Mutating a minibinder against an archaeal NUDIX hydrolase

The target was a NUDIX hydrolase from a Methanomicrobiales archaeon: MIPGEVPMIPAARSRPVEYEARNILASGGYHASRFSGLCSPVNVVGFNTRDLLLVQVRRARKPPGSITEINARFRTDLDSLRKIGGPRYCRKELWLYNLQEGWRSFEVFPGGVMELPEPRTGGRWP

The starting minibinder was: GKEKEKEEKKKKREFRKKYKKLSKKIAKLIKKIIEFEESGDEEEDEELQKEYEKLQKELAKVVEELIKLMEEEEEFERELRRQ

Co-folded model of the target and the binder:
Amino acid sequence: MIPGEVPMIPAARSRPVEYEARNILASGGYHASRFSGLCSPVNVVGFNTRDLLLVQVRRARKPPGSITEINARFRTDLDSLRKIGGPRYCRKELWLYNLQEGWRSFEVFPGGVMELPEPRTGGRWP
Amino acid sequence: GKEKEKEEKKKKREFRKKYKKLSKKIAKLIKKIIEFEESGDEEEDEELQKEYEKLQKELAKVVEELIKLMEEEEEFERELRRQ
């Protein structure tokens, strides 16, 4: 049964996980948008009265696992985020979506990553 | 002294004013980008696709300006602590 049929979504120009990450930030009170700045991996940006969030959103086919595995699998993206610069209010984050685990979010620092204690929503894609 | 505190307060007000101006510009750009994405028109019209890309480039430029302003404010506050 297909309750509430929806018009054809233009799948070729959208990345569902990027749109969901944008919507998560918007529900948390950020002005949020997909982002295509050419000199960085950031594909979602969020802004409120305190912070600028620069977010790289990725889909991970396999569960991401430990912090060690994340650092290895996403090294290029993490290093690119670190090079952006800016003070503490300019936060760099890696958001990983996995079909089985849902969202995991990480704040990115020059010397490592720290997993944020809770996704900004209930976590899983339907 | 008192003149130094007055100059510091003036500078902090200038940073706050610049933050508010950039914040409003970013919010307006985000609104326009979302409207383009929801309409779907940019995929069917080359000129609209170029306009969407222009909005994305403008957003990136203003975000970079905001990052620089944040760095300037942090440096200003570090100088205050040294004095």

Every structure and every change in binding described here was predicted by computation, and none was measured.

1. With arginine in place of Glu37 and proline in place of Met70, the first mutant was a far poorer predicted binder than the starting design. Glu37, in the binder's first helix, had formed salt bridges with the target's Arg22 and Arg34. Met70, in the second helix, had nestled among target Leu52, Pro87, Tyr89 and Cys90. The mutant could not be placed reliably on the target. Charge repulsion and a proline-disrupted helix were both plausible causes, and the starting design remained the incumbent.

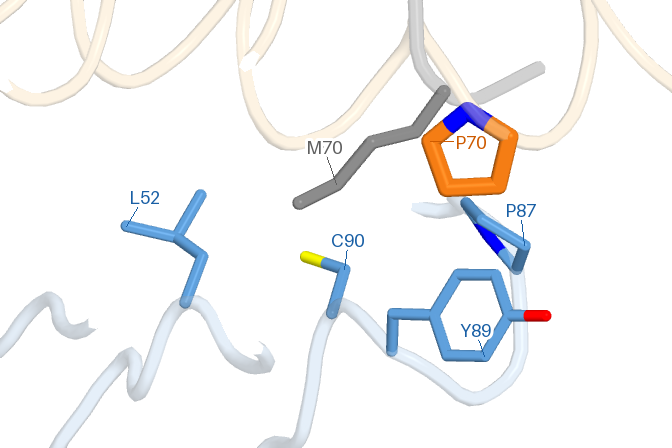
Proline in place of Met70, overlaid on the earlier pose near target Leu52, Pro87, Tyr89 and Cys90, with the old side chain gray, the new one orange and target residues blue. The close-ups each come from a single predicted structure, whose polar contacts are dashed; the discussion ignores those that don't recur across predictions.

2. Arginine in place of Lys12, together with serine in place of Glu74, gave a better predicted binder. Position 12, in the first helix, had no steady contact with the target before or after. In the second helix, Ser74 rested against target Pro87 as the glutamate had. A small, uncharged side chain may have suited that nonpolar ring, but the contacts did not explain the gain or show which mutation supplied it. Both were carried forward.

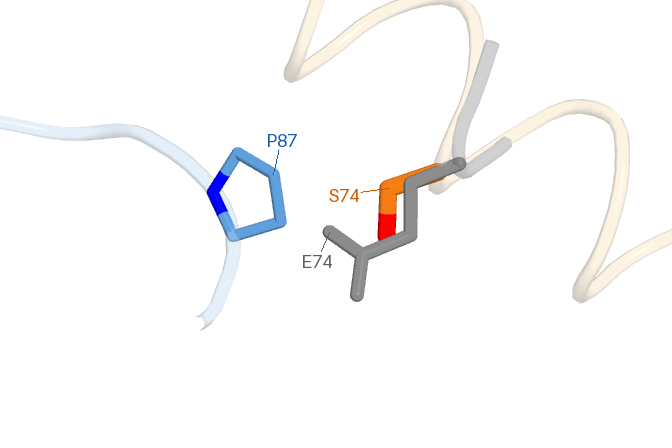
Serine in place of Glu74, beside target Pro87.

3. Threonine in place of Ile30 and glutamine in place of Glu37 made a much poorer predicted binder than the incumbent. In the first helix, Ile30 had covered the target strand at His31, Ala32 and Ser33, while Glu37 had paired with target Arg22 and Arg34. No dependable binding arrangement emerged. Threonine offers less nonpolar surface, and glutamine keeps glutamate's shape without its charge, so either loss could have been responsible. Neither mutation was kept.

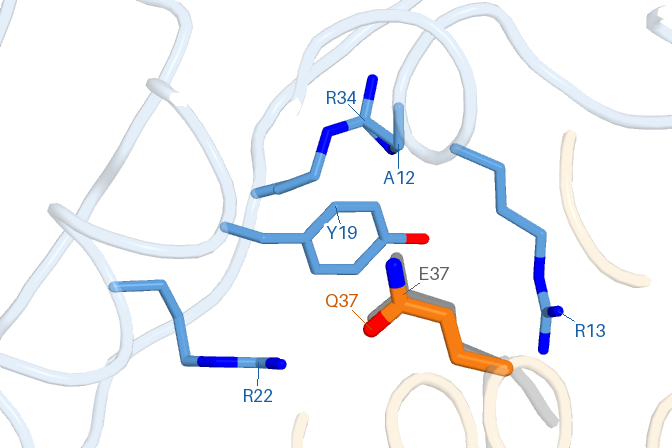
Glutamine in place of Glu37, overlaid on the earlier pose near target Ala12, Arg13, Tyr19, Arg22 and Arg34.

4. A mutant carrying glycine in place of Glu38 and aspartate in place of Leu59 was a far poorer predicted binder and was discarded. Glu38 had only grazed target Arg13, whereas Leu59, in the second helix, had lain against target Phe35. The mutant's position on the target was uncertain. A charge beside that aromatic ring seemed the likelier problem, although glycine could also have loosened the first helix.

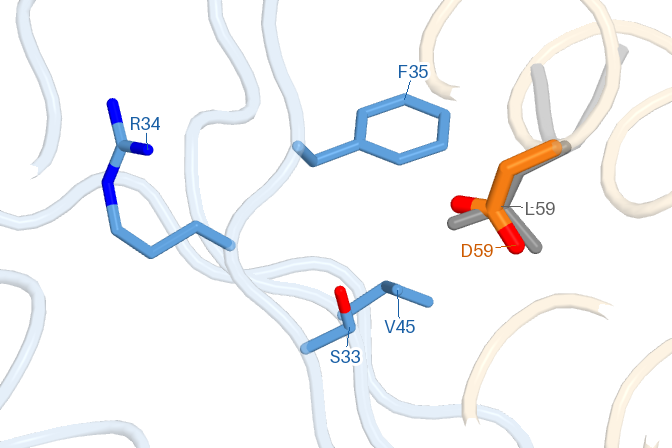
Aspartate in place of Leu59, overlaid on the earlier pose near target Ser33, Arg34, Phe35 and Val45.

5. Valine in place of Ile26 left predicted binding about the same. From the first helix, either side chain reached target Phe47. Valine is also branched and nonpolar, and the extra carbon of isoleucine apparently added little to this contact. The incumbent kept Ile26.

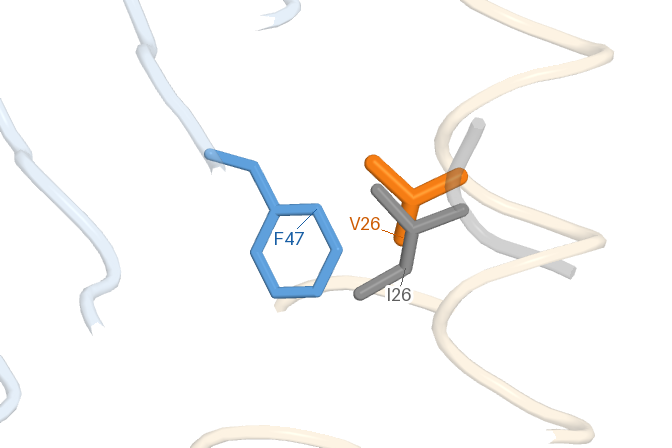
Valine in place of Ile26, beside target Phe47.

6. Glycine in place of Ala60 produced a far poorer predicted binder. The alanine, in the second helix, had fitted against target Phe35 and Leu38, while glycine only skimmed Phe35 and Ser36. The binder shifted and lost hydrogen bonds from its Gln56 to the backbone of target Arg34 and Ser36, and from its Glu71 to that of target Gly86. In this sequence, the methyl group seemed to help hold the whole helix in position. Ala60 stayed in the incumbent.

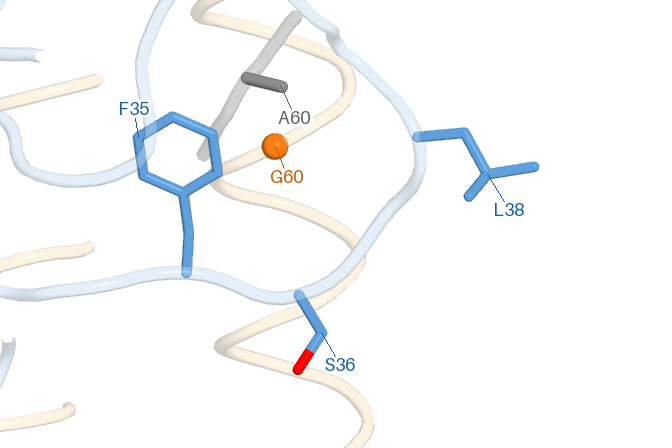
Glycine in place of Ala60, near target Phe35, Ser36 and Leu38.

7. With valine in place of Ile34, the mutant was a better predicted binder and became the incumbent. The isoleucine, in the first helix, had made only glancing contact with target Arg22 and Ala32. Valine settled against target Ser33, as did the binder's neighbouring Ile33. Binder Glu37 also exchanged its salt bridge with target Arg34 for a hydrogen bond to that residue's backbone. The shorter side chain may have let the helix sit more snugly on the target strand.

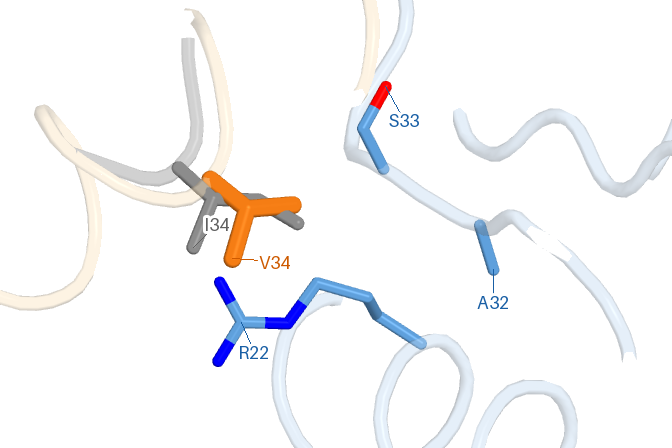
Valine in place of Ile34, near target Arg22, Ala32 and Ser33.

8. Phenylalanine in place of Glu46, combined with lysine in place of Leu59, yielded a much poorer predicted binder. Both positions lay in the second helix, but only Leu59 had held a steady contact, with target Phe35. The mutant found no convincing placement and was dropped. Both a negative and a positive charge at position 59 had now fared badly, suggesting a need for a nonpolar side chain, though each had come with another mutation.

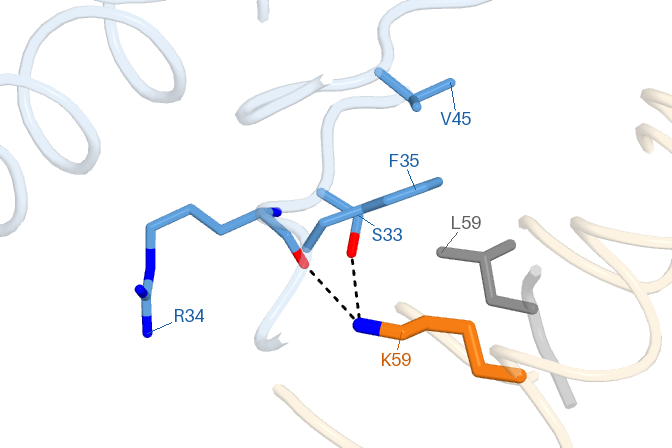
Lysine in place of Leu59, near target Ser33, Arg34, Phe35 and Val45.

9. Glycine in place of Ala60, this time with lysine in place of Glu71, gave a better predicted binder. Glu71, in the second helix, had by now only brushed target Gly86 and Pro87. Lys71 hydrogen-bonded to the backbone of target Ile84 and lay along Gly85 and Gly86, a role suited to its long chain and amino tip. Gly60 made only faint contact with target Phe35, Gly37 and Leu38. Since glycine alone had been harmful, lysine probably drove the gain, although the arrival of binder Val34 might have changed glycine's effect. Both mutations joined the incumbent.

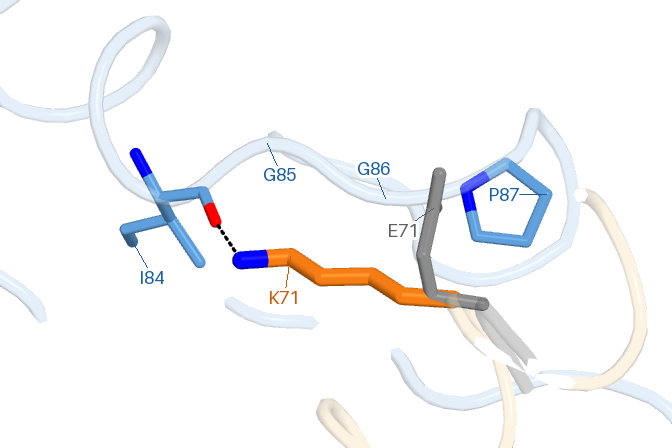
Lysine in place of Glu71, beside target Ile84, Gly85, Gly86 and Pro87.

10. Leucine in place of both Glu38 and Glu43 made a poorer predicted binder. Glu38, in the first helix, had scarcely reached target Arg22, and Glu43, in the connecting loop, had lacked a steady partner. The leucines met target Pro7 and Pro10, respectively, and the binder moved. Its Ala27 and Ile30 took over from Ser23 and Ile26 at target Phe47, and Ala27 left target His31. The new nonpolar contacts apparently came at the expense of a better fit, and the incumbent stood.

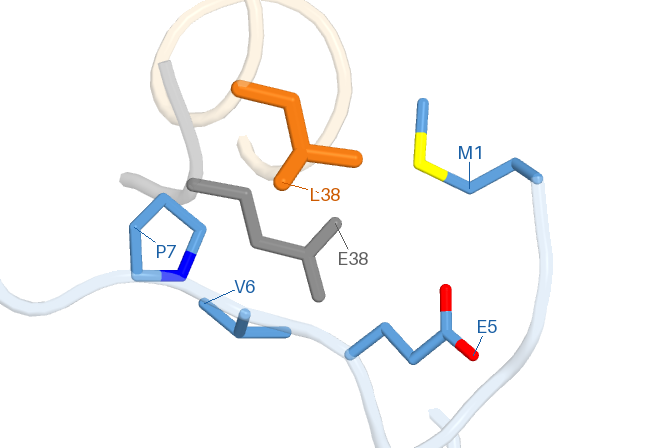
Leucine in place of Glu38, with the old binder overlaid on the new pose, near target Met1, Glu5, Val6 and Pro7.

11. The mutant with tyrosine in place of Ser23 and asparagine in place of Gln56 was a far poorer predicted binder. Ser23, in the first helix, had sat against target Phe47, whereas tyrosine met target Leu52 and Tyr89. In the second helix, Asn56 lost glutamine's hydrogen bonds to the backbone of target Arg34 and Ser36. The binder shifted, and its Ile33 and Val34 came away from target Ser33. Tyrosine may have been too bulky, asparagine too short, or both. Neither was retained.

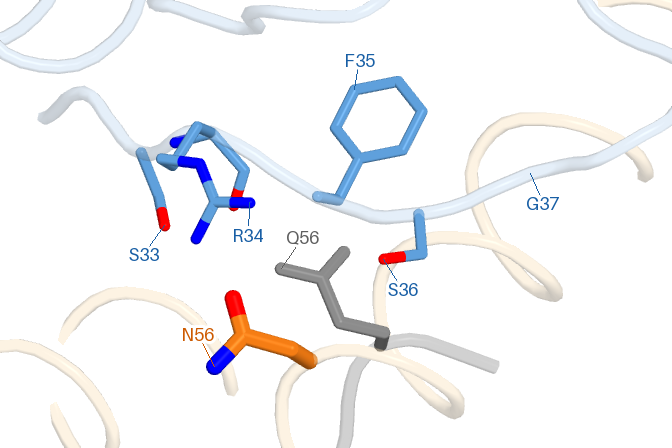
Asparagine in place of Gln56, beside target Ser33, Arg34, Phe35, Ser36 and Gly37.

12. Aspartate in place of Glu43 and lysine in place of Glu64 gave a comparable predicted binder, leaving the incumbent unchanged. Neither acid at loop position 43 held a steady contact. In the second helix, Lys64 leaned on target Leu38 just as glutamate had, which suggested that this contact used the side chain's carbon stem and depended little on charge.

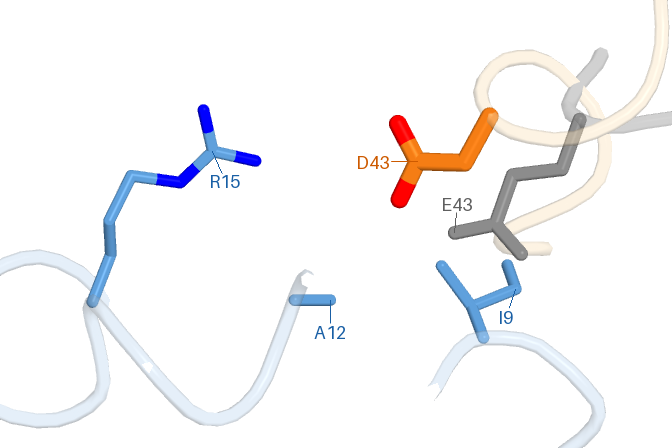
Aspartate in place of Glu43, near target Ile9, Ala12 and Arg15.

13. On its own, aspartate in place of Glu43 made neither a better nor a poorer predicted binder. This time the loop aspartate formed a salt bridge with target Arg15. Such a pair may barely repay the cost of shedding water and restraining flexible side chains, and its absence from the previous mutant suggested that it was fragile. Glu43 was retained.

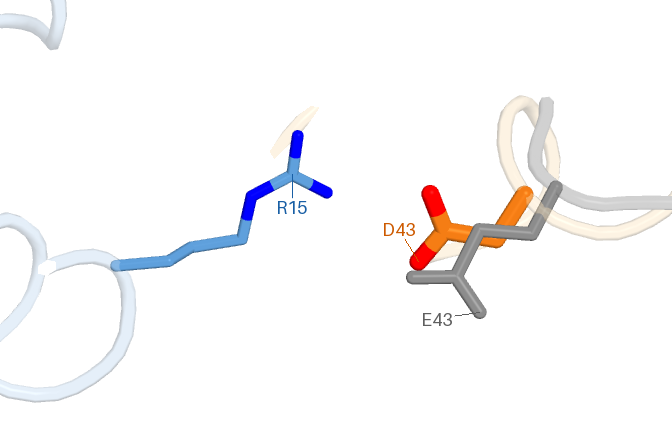
Aspartate in place of Glu43, beside target Arg15.

14. Phenylalanine in place of Glu42 left predicted binding essentially level. This loop glutamate had made no lasting contact, and the ring only brushed target Tyr19 and Arg34. It probably buried too little surface to matter, and it was not adopted.

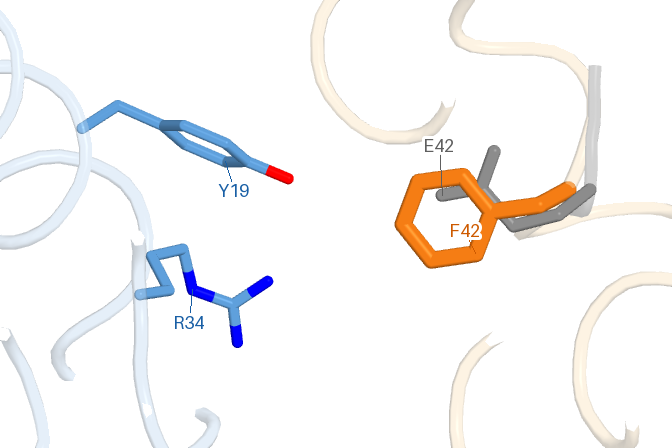
Phenylalanine in place of Glu42, near target Tyr19 and Arg34.

15. Alanine in place of Gln56 resulted in a far poorer predicted binder. The glutamine had lain against target Phe35 while hydrogen-bonding to the backbone on either side, at Arg34 and Ser36. A methyl group cannot make those bonds, and no trustworthy model of the complex emerged. This single mutation pointed to Gln56 as an anchor of the second helix, consistent with the earlier asparagine result. The incumbent kept it.

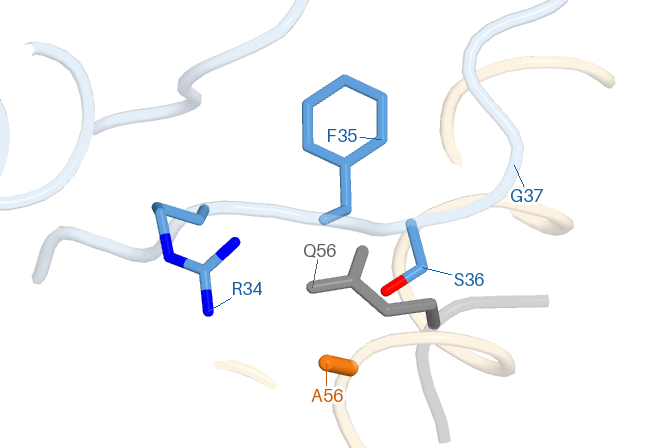
Alanine in place of Gln56, near target Arg34, Phe35, Ser36 and Gly37.

16. With glutamine in place of Glu37 and arginine in place of Lys71, the design became a much poorer predicted binder. Glu37 had held a salt bridge with target Arg22, and Lys71 had bonded to the backbone of target Ile84. The mutant could not be positioned with any certainty and was set aside. Glutamine had now appeared in two large setbacks, making the lost charge the main suspect, though arginine's broader tip might also have fitted badly.

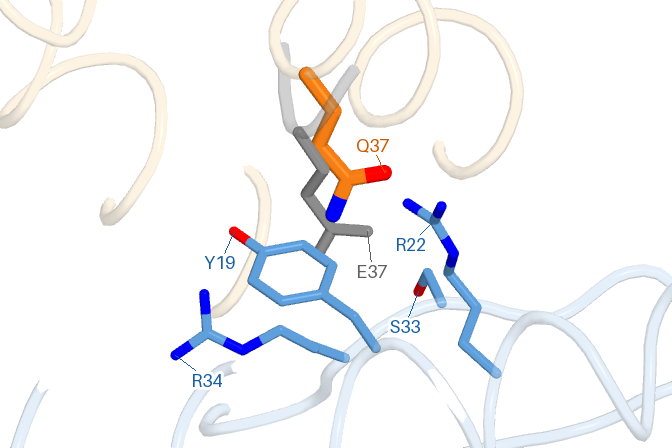
Glutamine in place of Glu37, overlaid on the earlier pose near target Tyr19, Arg22, Ser33 and Arg34.

17. Glutamine in place of Glu64 produced a predicted binder on a par with the incumbent. The contact with target Leu38 persisted. Negative, positive and neutral side chains had all served here, presumably because each supplied a similar carbon stem. Glu64 stayed.

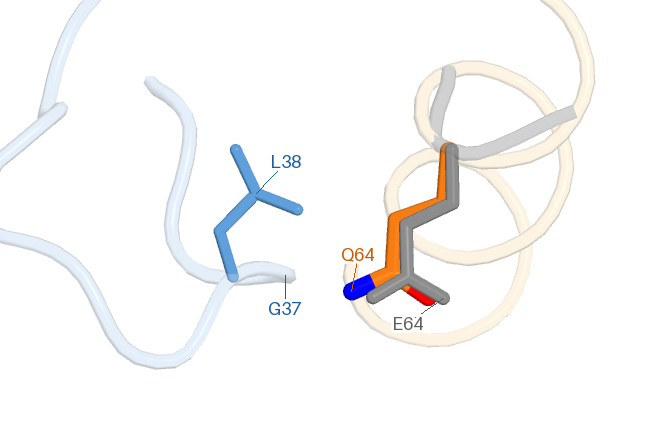
Glutamine in place of Glu64, beside target Gly37 and Leu38.

18. Tyrosine in place of Glu37 made a far poorer predicted binder and was rejected. Besides pairing with target Arg22, the glutamate had fitted against target Tyr19 and Arg34 and hydrogen-bonded to the latter's backbone. With tyrosine, the complex had no well-defined arrangement. A large neutral ring was probably unable to replace the acid between these arginines, in keeping with the other mutants that removed this negative charge.

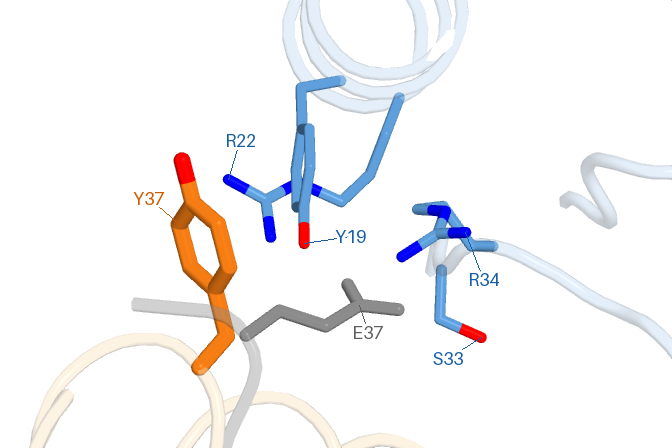
Tyrosine in place of Glu37, overlaid on the earlier pose near target Tyr19, Arg22, Ser33 and Arg34.

19. Arginine in place of Lys24 and aspartate in place of Glu38 gave a roughly equivalent predicted binder. Position 24, in the first helix, had no steady target contact with either residue. Asp38 gained a salt bridge with target Arg22, but binder Glu37 already paired with that arginine, so another acid may have had little to add. Neither mutation was carried forward.

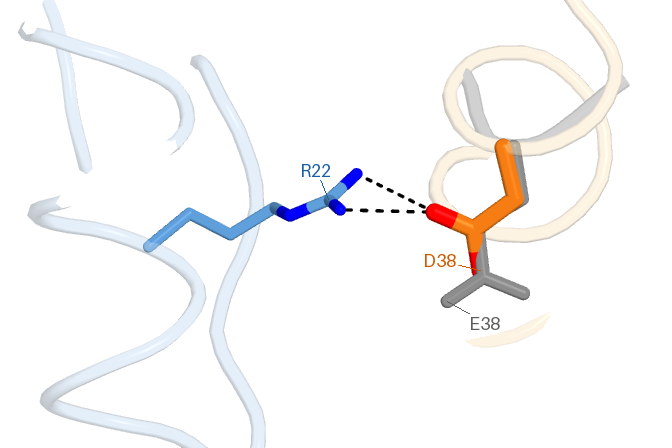
Aspartate in place of Glu38, beside target Arg22.

The best design overall was the ninth mutant, a far better predicted binder than the starting design: GKEKEKEEKKKRREFRKKYKKLSKKIAKLIKKIVEFEESGDEEEDEELQKEYEKLQKELGKVVEELIKLMKEESEFERELRRQ

It carried arginine in place of Lys12, valine in place of Ile34, glycine in place of Ala60, lysine in place of Glu71 and serine in place of Glu74, and its interface was modelled with confidence.

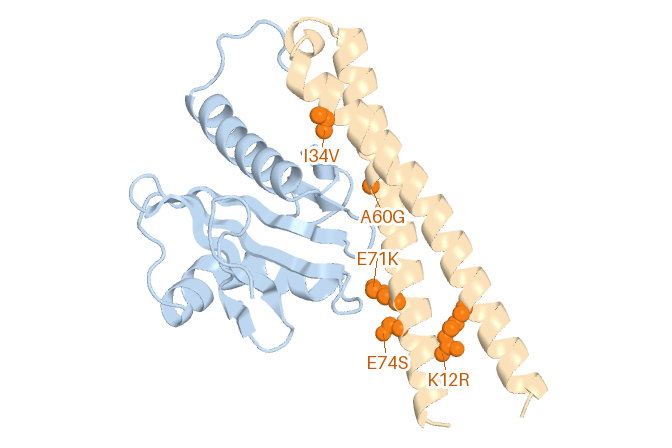
The final complex, with the target pale blue, the binder pale orange and the side chains that differ from the start as orange spheres.

Against this target, the predictions favored glutamate at binder position 37, facing target Arg22 and Arg34, and glutamine at 56, reaching the backbone around target Phe35. These polar anchors accompanied a nonpolar face. Binder Ile30, Ile33 and Val34 covered the target strand around Ser33, with valine preferred to isoleucine at 34, and binder Leu59 and Val63 met target Phe35. Binder Ile26, Leu66, Ile67 and Met70 spanned the target patch around Phe47, Leu52 and Cys90, though several of these positions were never varied. Toward the target's Ile84 to Pro87 stretch, the favored design offered lysine at 71 and serine at 74, each introduced alongside another mutation.

The predictions argued against removing the acid at 37 or shortening Gln56. Less directly, through paired mutations, they discouraged a charge at 59, a polar residue at 30, bulk at 23, proline at 70 and leucines at 38 and 43 together. Glycine at 60 was tolerated only in a design that also had Val34 and Lys71. Position 64 accepted long side chains regardless of charge, and extra salt bridges from positions 38 and 43 brought no predicted gain.